# Pairing a minibinder with the tryptophan strand of a DUF7718 domain

A tryptophan sits partway along a β-strand of our target, a DUF7718 domain-containing protein from Micromonosporaceae, with acidic residues and a helix nearby. The binder is a 94-residue miniprotein. Every structure and outcome here is computed, and none has been checked by experiment.

Target sequence: MGKRPGKPKVGELADMTIRPPEPEPYELPPPDECEEIEGWVGLSDEDELRTRFMLWQDRYMVDFAIMQLARASGRWIQVARIDTCHRHVHRHQLSRDSPEDEHGTVYPLEAIPADGGWEVVDRWYDESLTLMQNEWQTYLGRWNGDRP

Starting binder: KKKKKKRFFVERRLDEASVSDPEELKEKIKKAAEEFFKDRGLEILSLKAIVRPVVTADGKIVYRFIFIFTIDEDDLEEAKEALRRFAAEAIRQR

Structure prediction before any mutation:
Amino acid sequence: MGKRPGKPKVGELADMTIRPPEPEPYELPPPDECEEIEGWVGLSDEDELRTRFMLWQDRYMVDFAIMQLARASGRWIQVARIDTCHRHVHRHQLSRDSPEDEHGTVYPLEAIPADGGWEVVDRWYDESLTLMQNEWQTYLGRWNGDRP
Amino acid sequence: KKKKKKRFFVERRLDEASVSDPEELKEKIKKAAEEFFKDRGLEILSLKAIVRPVVTADGKIVYRFIFIFTIDEDDLEEAKEALRRFAAEAIRQR
């Protein structure tokens, strides 16, 4: 297969457009148009969720991370998280036995589309807070090596 | 050098059985938080308090108490530390 000729013919352009275009990837708005908001949710004396989310135009939640932290050996350590990195909503289950593995076991939850992606992010933020508040003891048990 | 406002929040979840008057408890916690920051010399530019009932997967009702703070950016790290201590104390008072 040699080099392509100079400018493609009209038919070649039509061929390049015959296949459906790849969906545009979900991209965050410019950072200077966003506000990052941090917070946390208390679970127990030794356990909390720490959250951050990004608001665009003081209206749209476009990104978040929710981290479950537990106090162990005088430190706060991450047990699990749900975030919107890499154009997906993912849940991460960490393990005491693998402290260097910042990703743990990854469970994909939903892809974030380019069109209307903020609606997916906003819905999953509420669902993730609810899920993690309900399941934090299970996730802590898994972190600690307990059976699921 | 610019003064900037930063927002952050704390949320607590309490079972419906643990809360007789959620609006009253919301206001009580709001006042306690304001006093806690005042005792530490931290100014709260704004504090919004919200309580929302939600139904859990097992059909029980919990109250989500949400407190949204607006703080001077220069005070943000001290405010977060104070708020973390306040939140830990509030959990113990459930």
């Amino acid at each position: 297969m040699g080099k392509r000729p100079g400018k493609p013919k009209v038919g070649e352009l039509a061929d390049m457009t015959i296949r459906p275009p790849e969906p545009e990837p979900y991209e965050l708005p410019p950072p200077d148009e966003c506000e990052e908001i941090e917070g946390w949710v208390g679970l127990s004396d030794e356990d909390e969720l720490r959250t951050r989310f990004m608001l665009w135009q003081d209206r749209y939640m476009v990104d978040f991370a929710i981290m479950q932290l537990a106090r162990a050996s005088g430190r706060w350590i991450q047990v699990a998280r749900i975030d919107t990195c890499h154009r997906h909503v993912h849940r991460h289950q960490l393990s005491r036995d693998s402290p260097e593995d910042e990703h743990g076991t990854v469970y994909p939850l939903e892809a974030i589309p380019a069109d209307g992606g903020w609606e997916v992010v906003d819905r999953w933020y509420d669902e993730s807070l609810t899920l993690m508040q309900n399941e934090w003891q299970t996730y802590l048990g898994r972190w600690n090596g307990d059976r699921p | 050098k610019k003064k900037k406002k930063k927002r952050f929040f704390v949320e607590r979840r309490l079972d419906e059985a643990s809360v007789s008057d959620p609006e009253e408890l919301k206001e009580k916690i709001k006042k306690a938080a304001e006093e806690f920051f005042k005792d530490r010399g931290l100014e709260i530019l704004s504090l919004k308090a919200i309580v929302r009932p939600v139904v859990t997967a097992d059909g029980k009702i919990v109250y989500r108490f949400i407190f949204i703070f607006t703080i001077d950016e220069d005070d943000l790290e001290e405010a977060k530390e104070a708020l973390r201590r306040f939140a830990a104390e509030a959990i113990r008072q459930r």

Initially, the binder's first strand pairs with the target's through backbone hydrogen bonds, Phe9 to Glu38 and Trp40, and Glu11 to Trp40. The binder's Phe8, Val10, Lys80, Leu83 and Arg84 surround that tryptophan. Each mutant is built from and compared with the parent, the best design so far.

## The binder's strands and loops

Is F8I+R13Y+I91F predicted to be a stronger binder?

Prediction: no, a weaker one. In the parent, Phe8 lies against the target's Glu38 and Trp40, Arg13 grazes its Thr130 and Gln133, and Ile91 has no steady contact. The mutant cannot be placed reliably on the target, and no single mutation can be blamed.

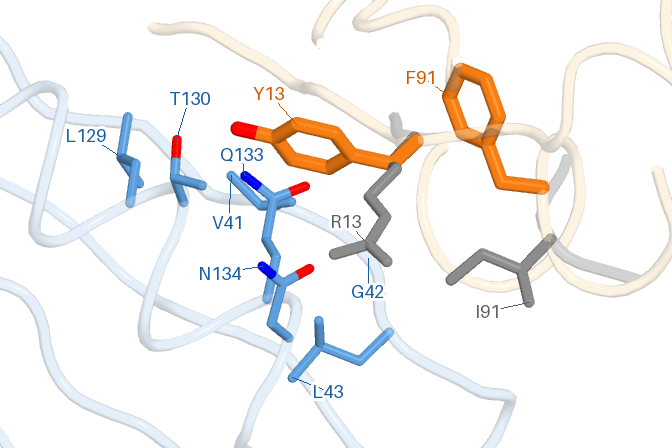
R13Y and I91F overlaid on the parent's pose near target Leu43, Thr130 and Gln133, with old side chains gray, new ones orange and target residues blue. Each close-up shows one of several predicted models, with close polar atoms joined by dashes; the description keeps to bonds found in a majority of the models.

What is the call on V54I: keep, cut or indifferent?

Prediction: indifferent; modelled binding is flat, so the parent stays. Neither side chain at this second-strand position touches the target steadily, and the extra methyl group accompanies only minor contact shifts elsewhere.

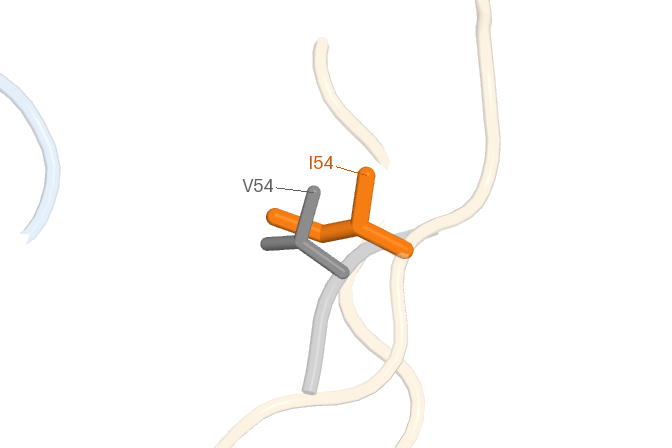
V54I, with no target residue close enough to draw.

With E16P+A57L+E89L, would the modelled complex be more or less stable?

Prediction: less stable. None of these positions, two in loops and one in the second helix, holds the target in the parent, yet the mutant's pose is uncertain. The contacts offer no explanation.

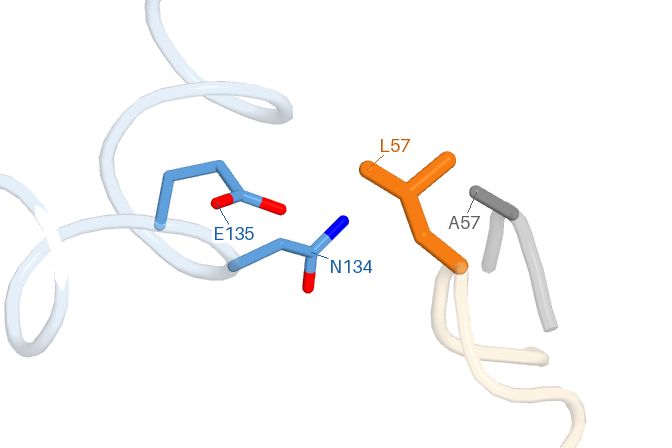
A57L beside target Asn134 and Glu135.

## The second helix

Would swapping the parent for K6Y+R84I+R94K improve our hit?

Prediction: no, a setback, with no trustworthy pose. Lys6 and Arg94 have no steady contacts, but Arg84 rests on the target's Trp40 and forms a salt bridge with its Glu48. Isoleucine cannot make that bridge, a plausible cost.

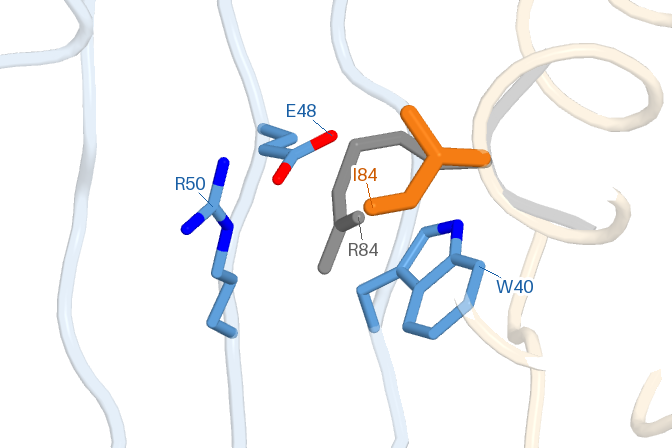
R84I overlaid on the parent's pose, with target Trp40, Glu48 and Arg50.

Is R64K+R84Y+A88G expected to bind more strongly?

Prediction: no, more weakly, and its placement is unresolved. Arg64 only brushes the target's Leu129, and Ala88 has no regular partner. Tyrosine removes the charge at 84, while glycine may loosen the helix.

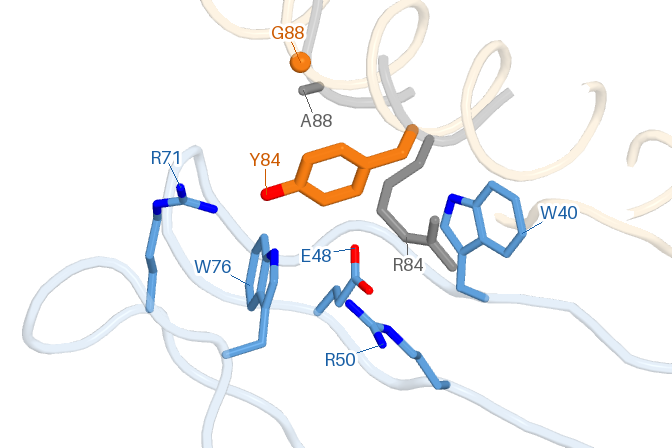
R84Y and A88G overlaid on the parent's pose near target Trp40, Glu48 and Trp76.

Should we keep R13Q+R84A+A87G, cut it or stay indifferent?

Prediction: cut; computed binding worsens and the pose is unreliable. Arg13 and Ala87 contribute little contact in the parent, so suspicion falls on losing Arg84, although another helical glycine could also matter.

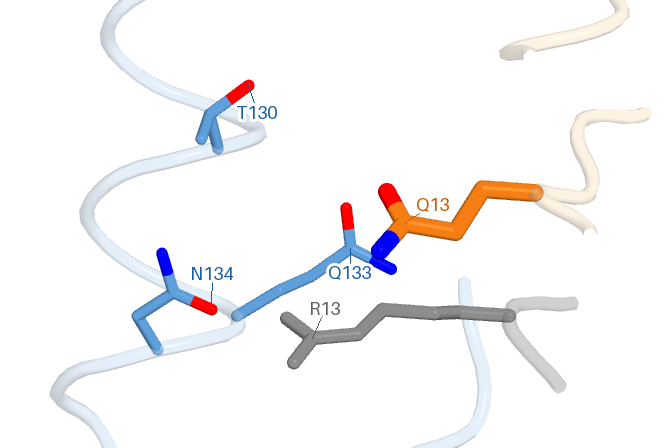
R13Q beside target Thr130, Gln133 and Asn134.

## The paired strand and its neighbours

Would F8M make the modelled complex more or less stable?

Prediction: more stable, and this becomes the parent. Met8 gives up phenylalanine's contact with the target's Glu38 but stays on Trp40. Binder Val10 slips off Trp40, while Phe9 gains the target's Ile37 and Arg84 packs against its Glu48. A flexible hydrophobic chain may fit beside the indole better than a rigid ring.

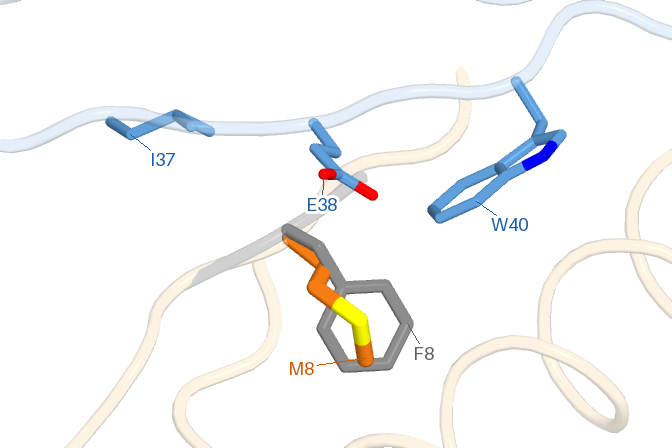
F8M with target Ile37, Glu38 and Trp40.

Would M8F+A79V+E81D improve on this parent?

Prediction: no, a setback, without a dependable pose. Ala79 and Glu81 make no lasting target contact. Undoing the methionine gain probably contributes, though valine and aspartate are also poorer helix formers than the residues they replace.

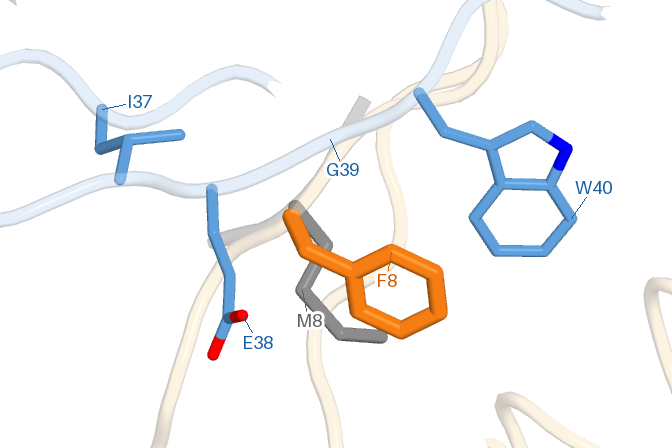
M8F with target Ile37, Glu38, Gly39 and Trp40.

Is F9V predicted to be a stronger binder?

Prediction: no, a weaker one, with no convincing placement. The parent's Phe9 spreads across the target's Ile37, Glu38, Gly39, Thr51 and Phe53. This parent may depend on that broad contact, which valine is too small to reproduce.

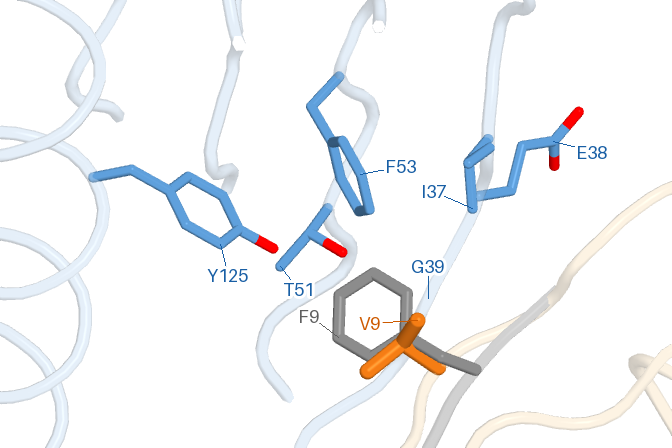
F9V with target Ile37, Thr51 and Phe53.

What is the call on R13V+A57R+A88L?

Prediction: keep; modelled binding improves greatly, giving a new parent. Val13 retains contact with the target's Gln133 and adds a backbone hydrogen bond to it. Leu88 reaches the target's Gly42, Ser44 and Asp45, which alanine did not, while Arg57 has no steady partner.

Elsewhere, binder Glu11 and Arg64 engage the target's Tyr125, Lys6 hydrogen-bonds to its Glu36 backbone, and Phe9 stops packing on its Glu38, Gly39 and Thr51. The interface appears to broaden, but the three mutations share the credit.

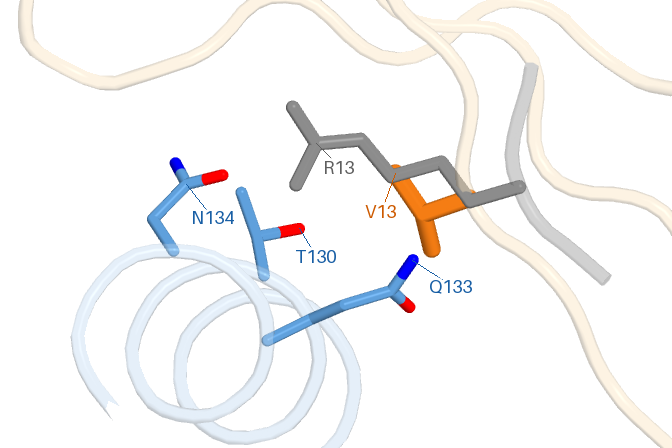
R13V beside target Thr130, Gln133 and Asn134.

If F9V goes into this parent, is the modelled complex more or less stable?

Prediction: more stable, so Val9 is carried forward. Phe9 now packs only on the target's Ile37 and Phe53, and valine preserves both contacts and the backbone pairing. With support spread elsewhere, the ring may be dispensable and valine's preference for strands may pay off. The same mutation can have opposite effects in different parents.

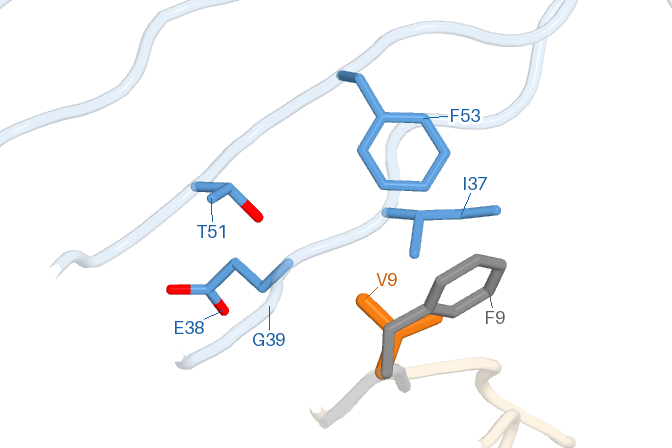
F9V with target Ile37, Gly39 and Phe53.

## The periphery and the target's helix

Would switching to E78A improve our hit?

Prediction: no, a lateral change, and the parent stands. Neither glutamate nor alanine at this second-helix position engages the target.

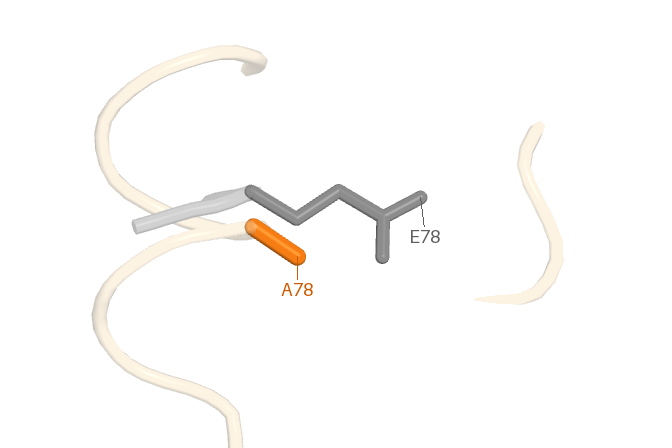
E78A, with no target residue within drawing range.

Is E34R+T56L+E89V expected to be a stronger binder?

Prediction: yes, stronger, and it becomes the parent. Thr56 only skimmed the target's Thr130, whereas Leu56 lies against both Glu127 and Thr130. Binder Val13 gains the target's Leu129, Ile91 gains its Leu43, and the Arg57 backbone hydrogen-bonds to its Glu127.

Leucine's larger nonpolar surface is the likeliest contributor. Positions 34 and 89 remain out of contact, but removing their negative charges could also help against an acidic target.

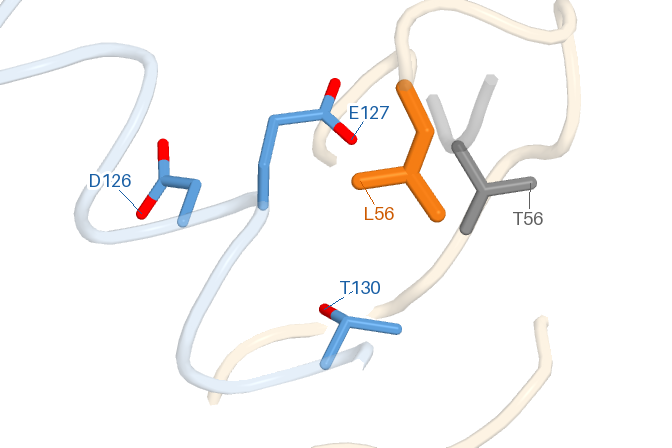
T56L with target Asp126, Glu127 and Thr130.

## Around the target's Trp40

Do we keep V10W, cut it or stay indifferent?

Prediction: cut; computed binding worsens sharply. Val10 only grazes the target's Trp40, and tryptophan manages just glancing contacts with Trp40, Val41 and Gly42. Binder Arg84 and Ala87 lose Trp40, and Lys6 loses its hydrogen bond. The bulky ring probably crowds out its neighbours.

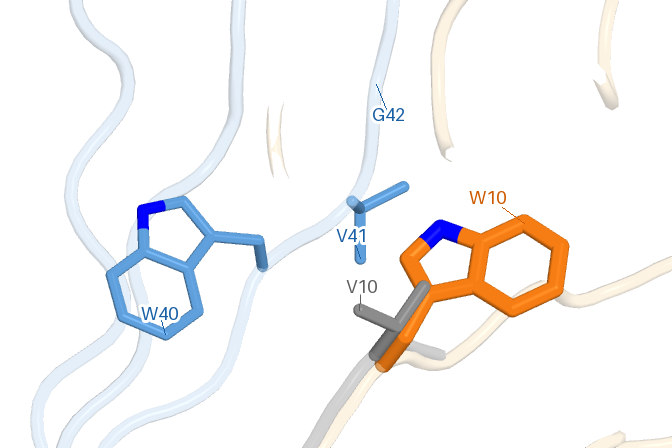
V10W beside target Trp40, Val41 and Gly42.

Would E11H+R52H+R84K make the modelled complex more or less stable?

Prediction: much less stable. His11 keeps glutamate's hydrogen bonds and adds packing on the target's Val41 and Leu129, though binder Val13 loses Leu129. His52 forfeits arginine's salt bridge to the target's Asp126. Lys84 still touches the target's Trp40 but loses its Glu48 and Trp76. The two broken salt bridges are the likely cost, and positive charge alone does not reproduce Arg84's contacts.

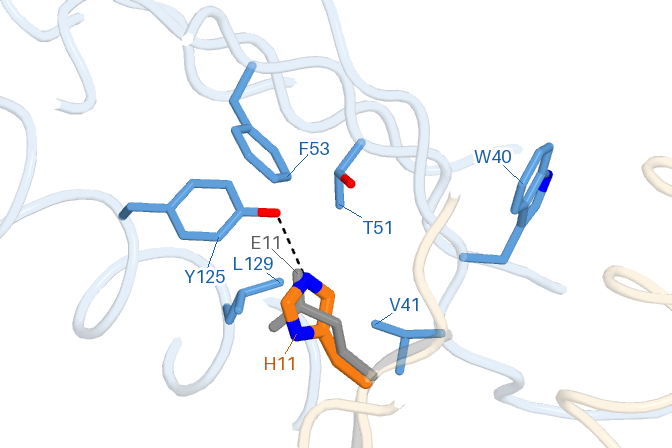
E11H with target Trp40, Val41, Tyr125 and Leu129.

Would A87L improve on the parent?

Prediction: no, a setback. Leucine keeps alanine's contact with the target's Trp40 and adds Gly42. However, binder Val9 loses the target's Ile37, Arg84 stops packing on its Glu48, and Lys6's hydrogen bond disappears. The extra bulk may push the binder out of its seat.

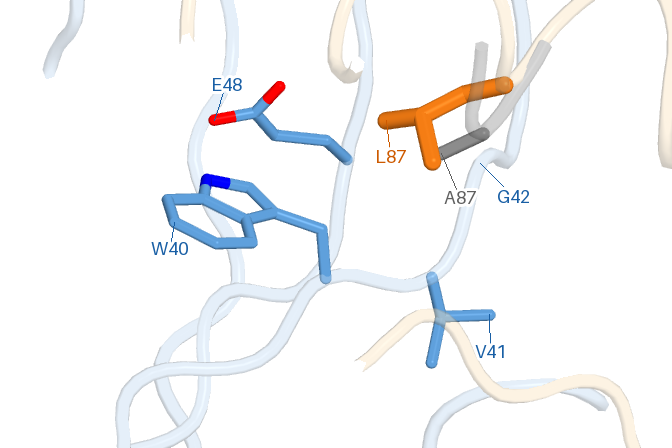
A87L with target Trp40, Gly42 and Glu48.

## The second strand

Is L56I predicted to bind more strongly?

Prediction: no, about as well, so Leu56 stays. Both isomers rest on the target's Glu127 and Thr130, suggesting that branching matters little here.

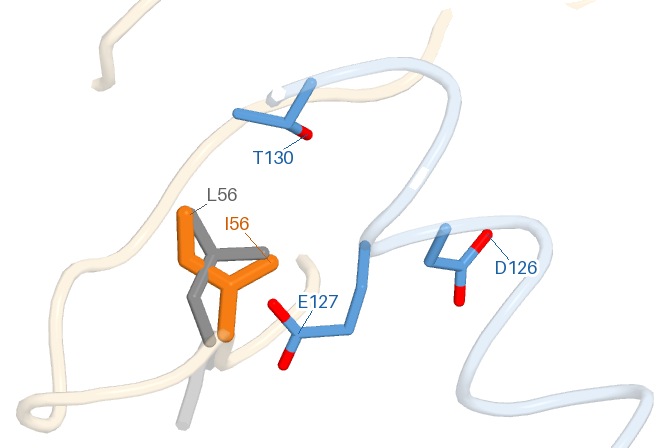
L56I with target Asp126, Glu127 and Thr130.

## What this target wants

The best design carries F8M+F9V+R13V+E34R+T56L+A57R+A88L+E89V. Its modelled interface is confident, and it is predicted to bind far better than the start.

Final binder: KKKKKKRMVVERVLDEASVSDPEELKEKIKKAAREFFKDRGLEILSLKAIVRPVVLRDGKIVYRFIFIFTIDEDDLEEAKEALRRFALVAIRQR

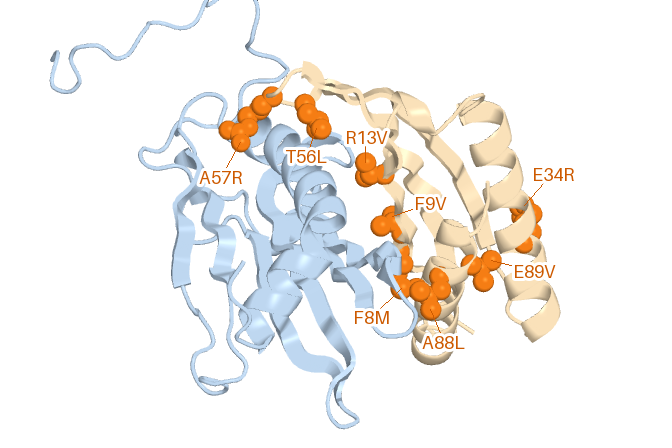
The final complex, target pale blue and binder pale orange, with side chains that differ from the start as orange spheres.

The predictions favor strand pairing through binder positions 9 and 11, with the target's Trp40 enclosed by Met8, Lys80, Leu83, Arg84 and Ala87. Flexible methionine suits position 8. Valine suits position 9 in the broadened interface, whereas the earlier parent does better with phenylalanine.

The favored designs extend this core with aliphatic side chains: Val13 and leucine or isoleucine at 56 on the target's helix, and Leu88 and Ile91 along its Gly42 to Asp45. Basic residues meet the target's acids: Arg7 with Glu35 and Asp58, Lys80 with Glu38, Arg84 with Glu48, Arg92 with Asp45, and Arg52 and Arg64 with Asp126.

The predictions argue against bulk at positions 10 and 87. They also caution against replacing Arg84 or Arg52 and against glycine in the second helix, although those changes appear only alongside other mutations.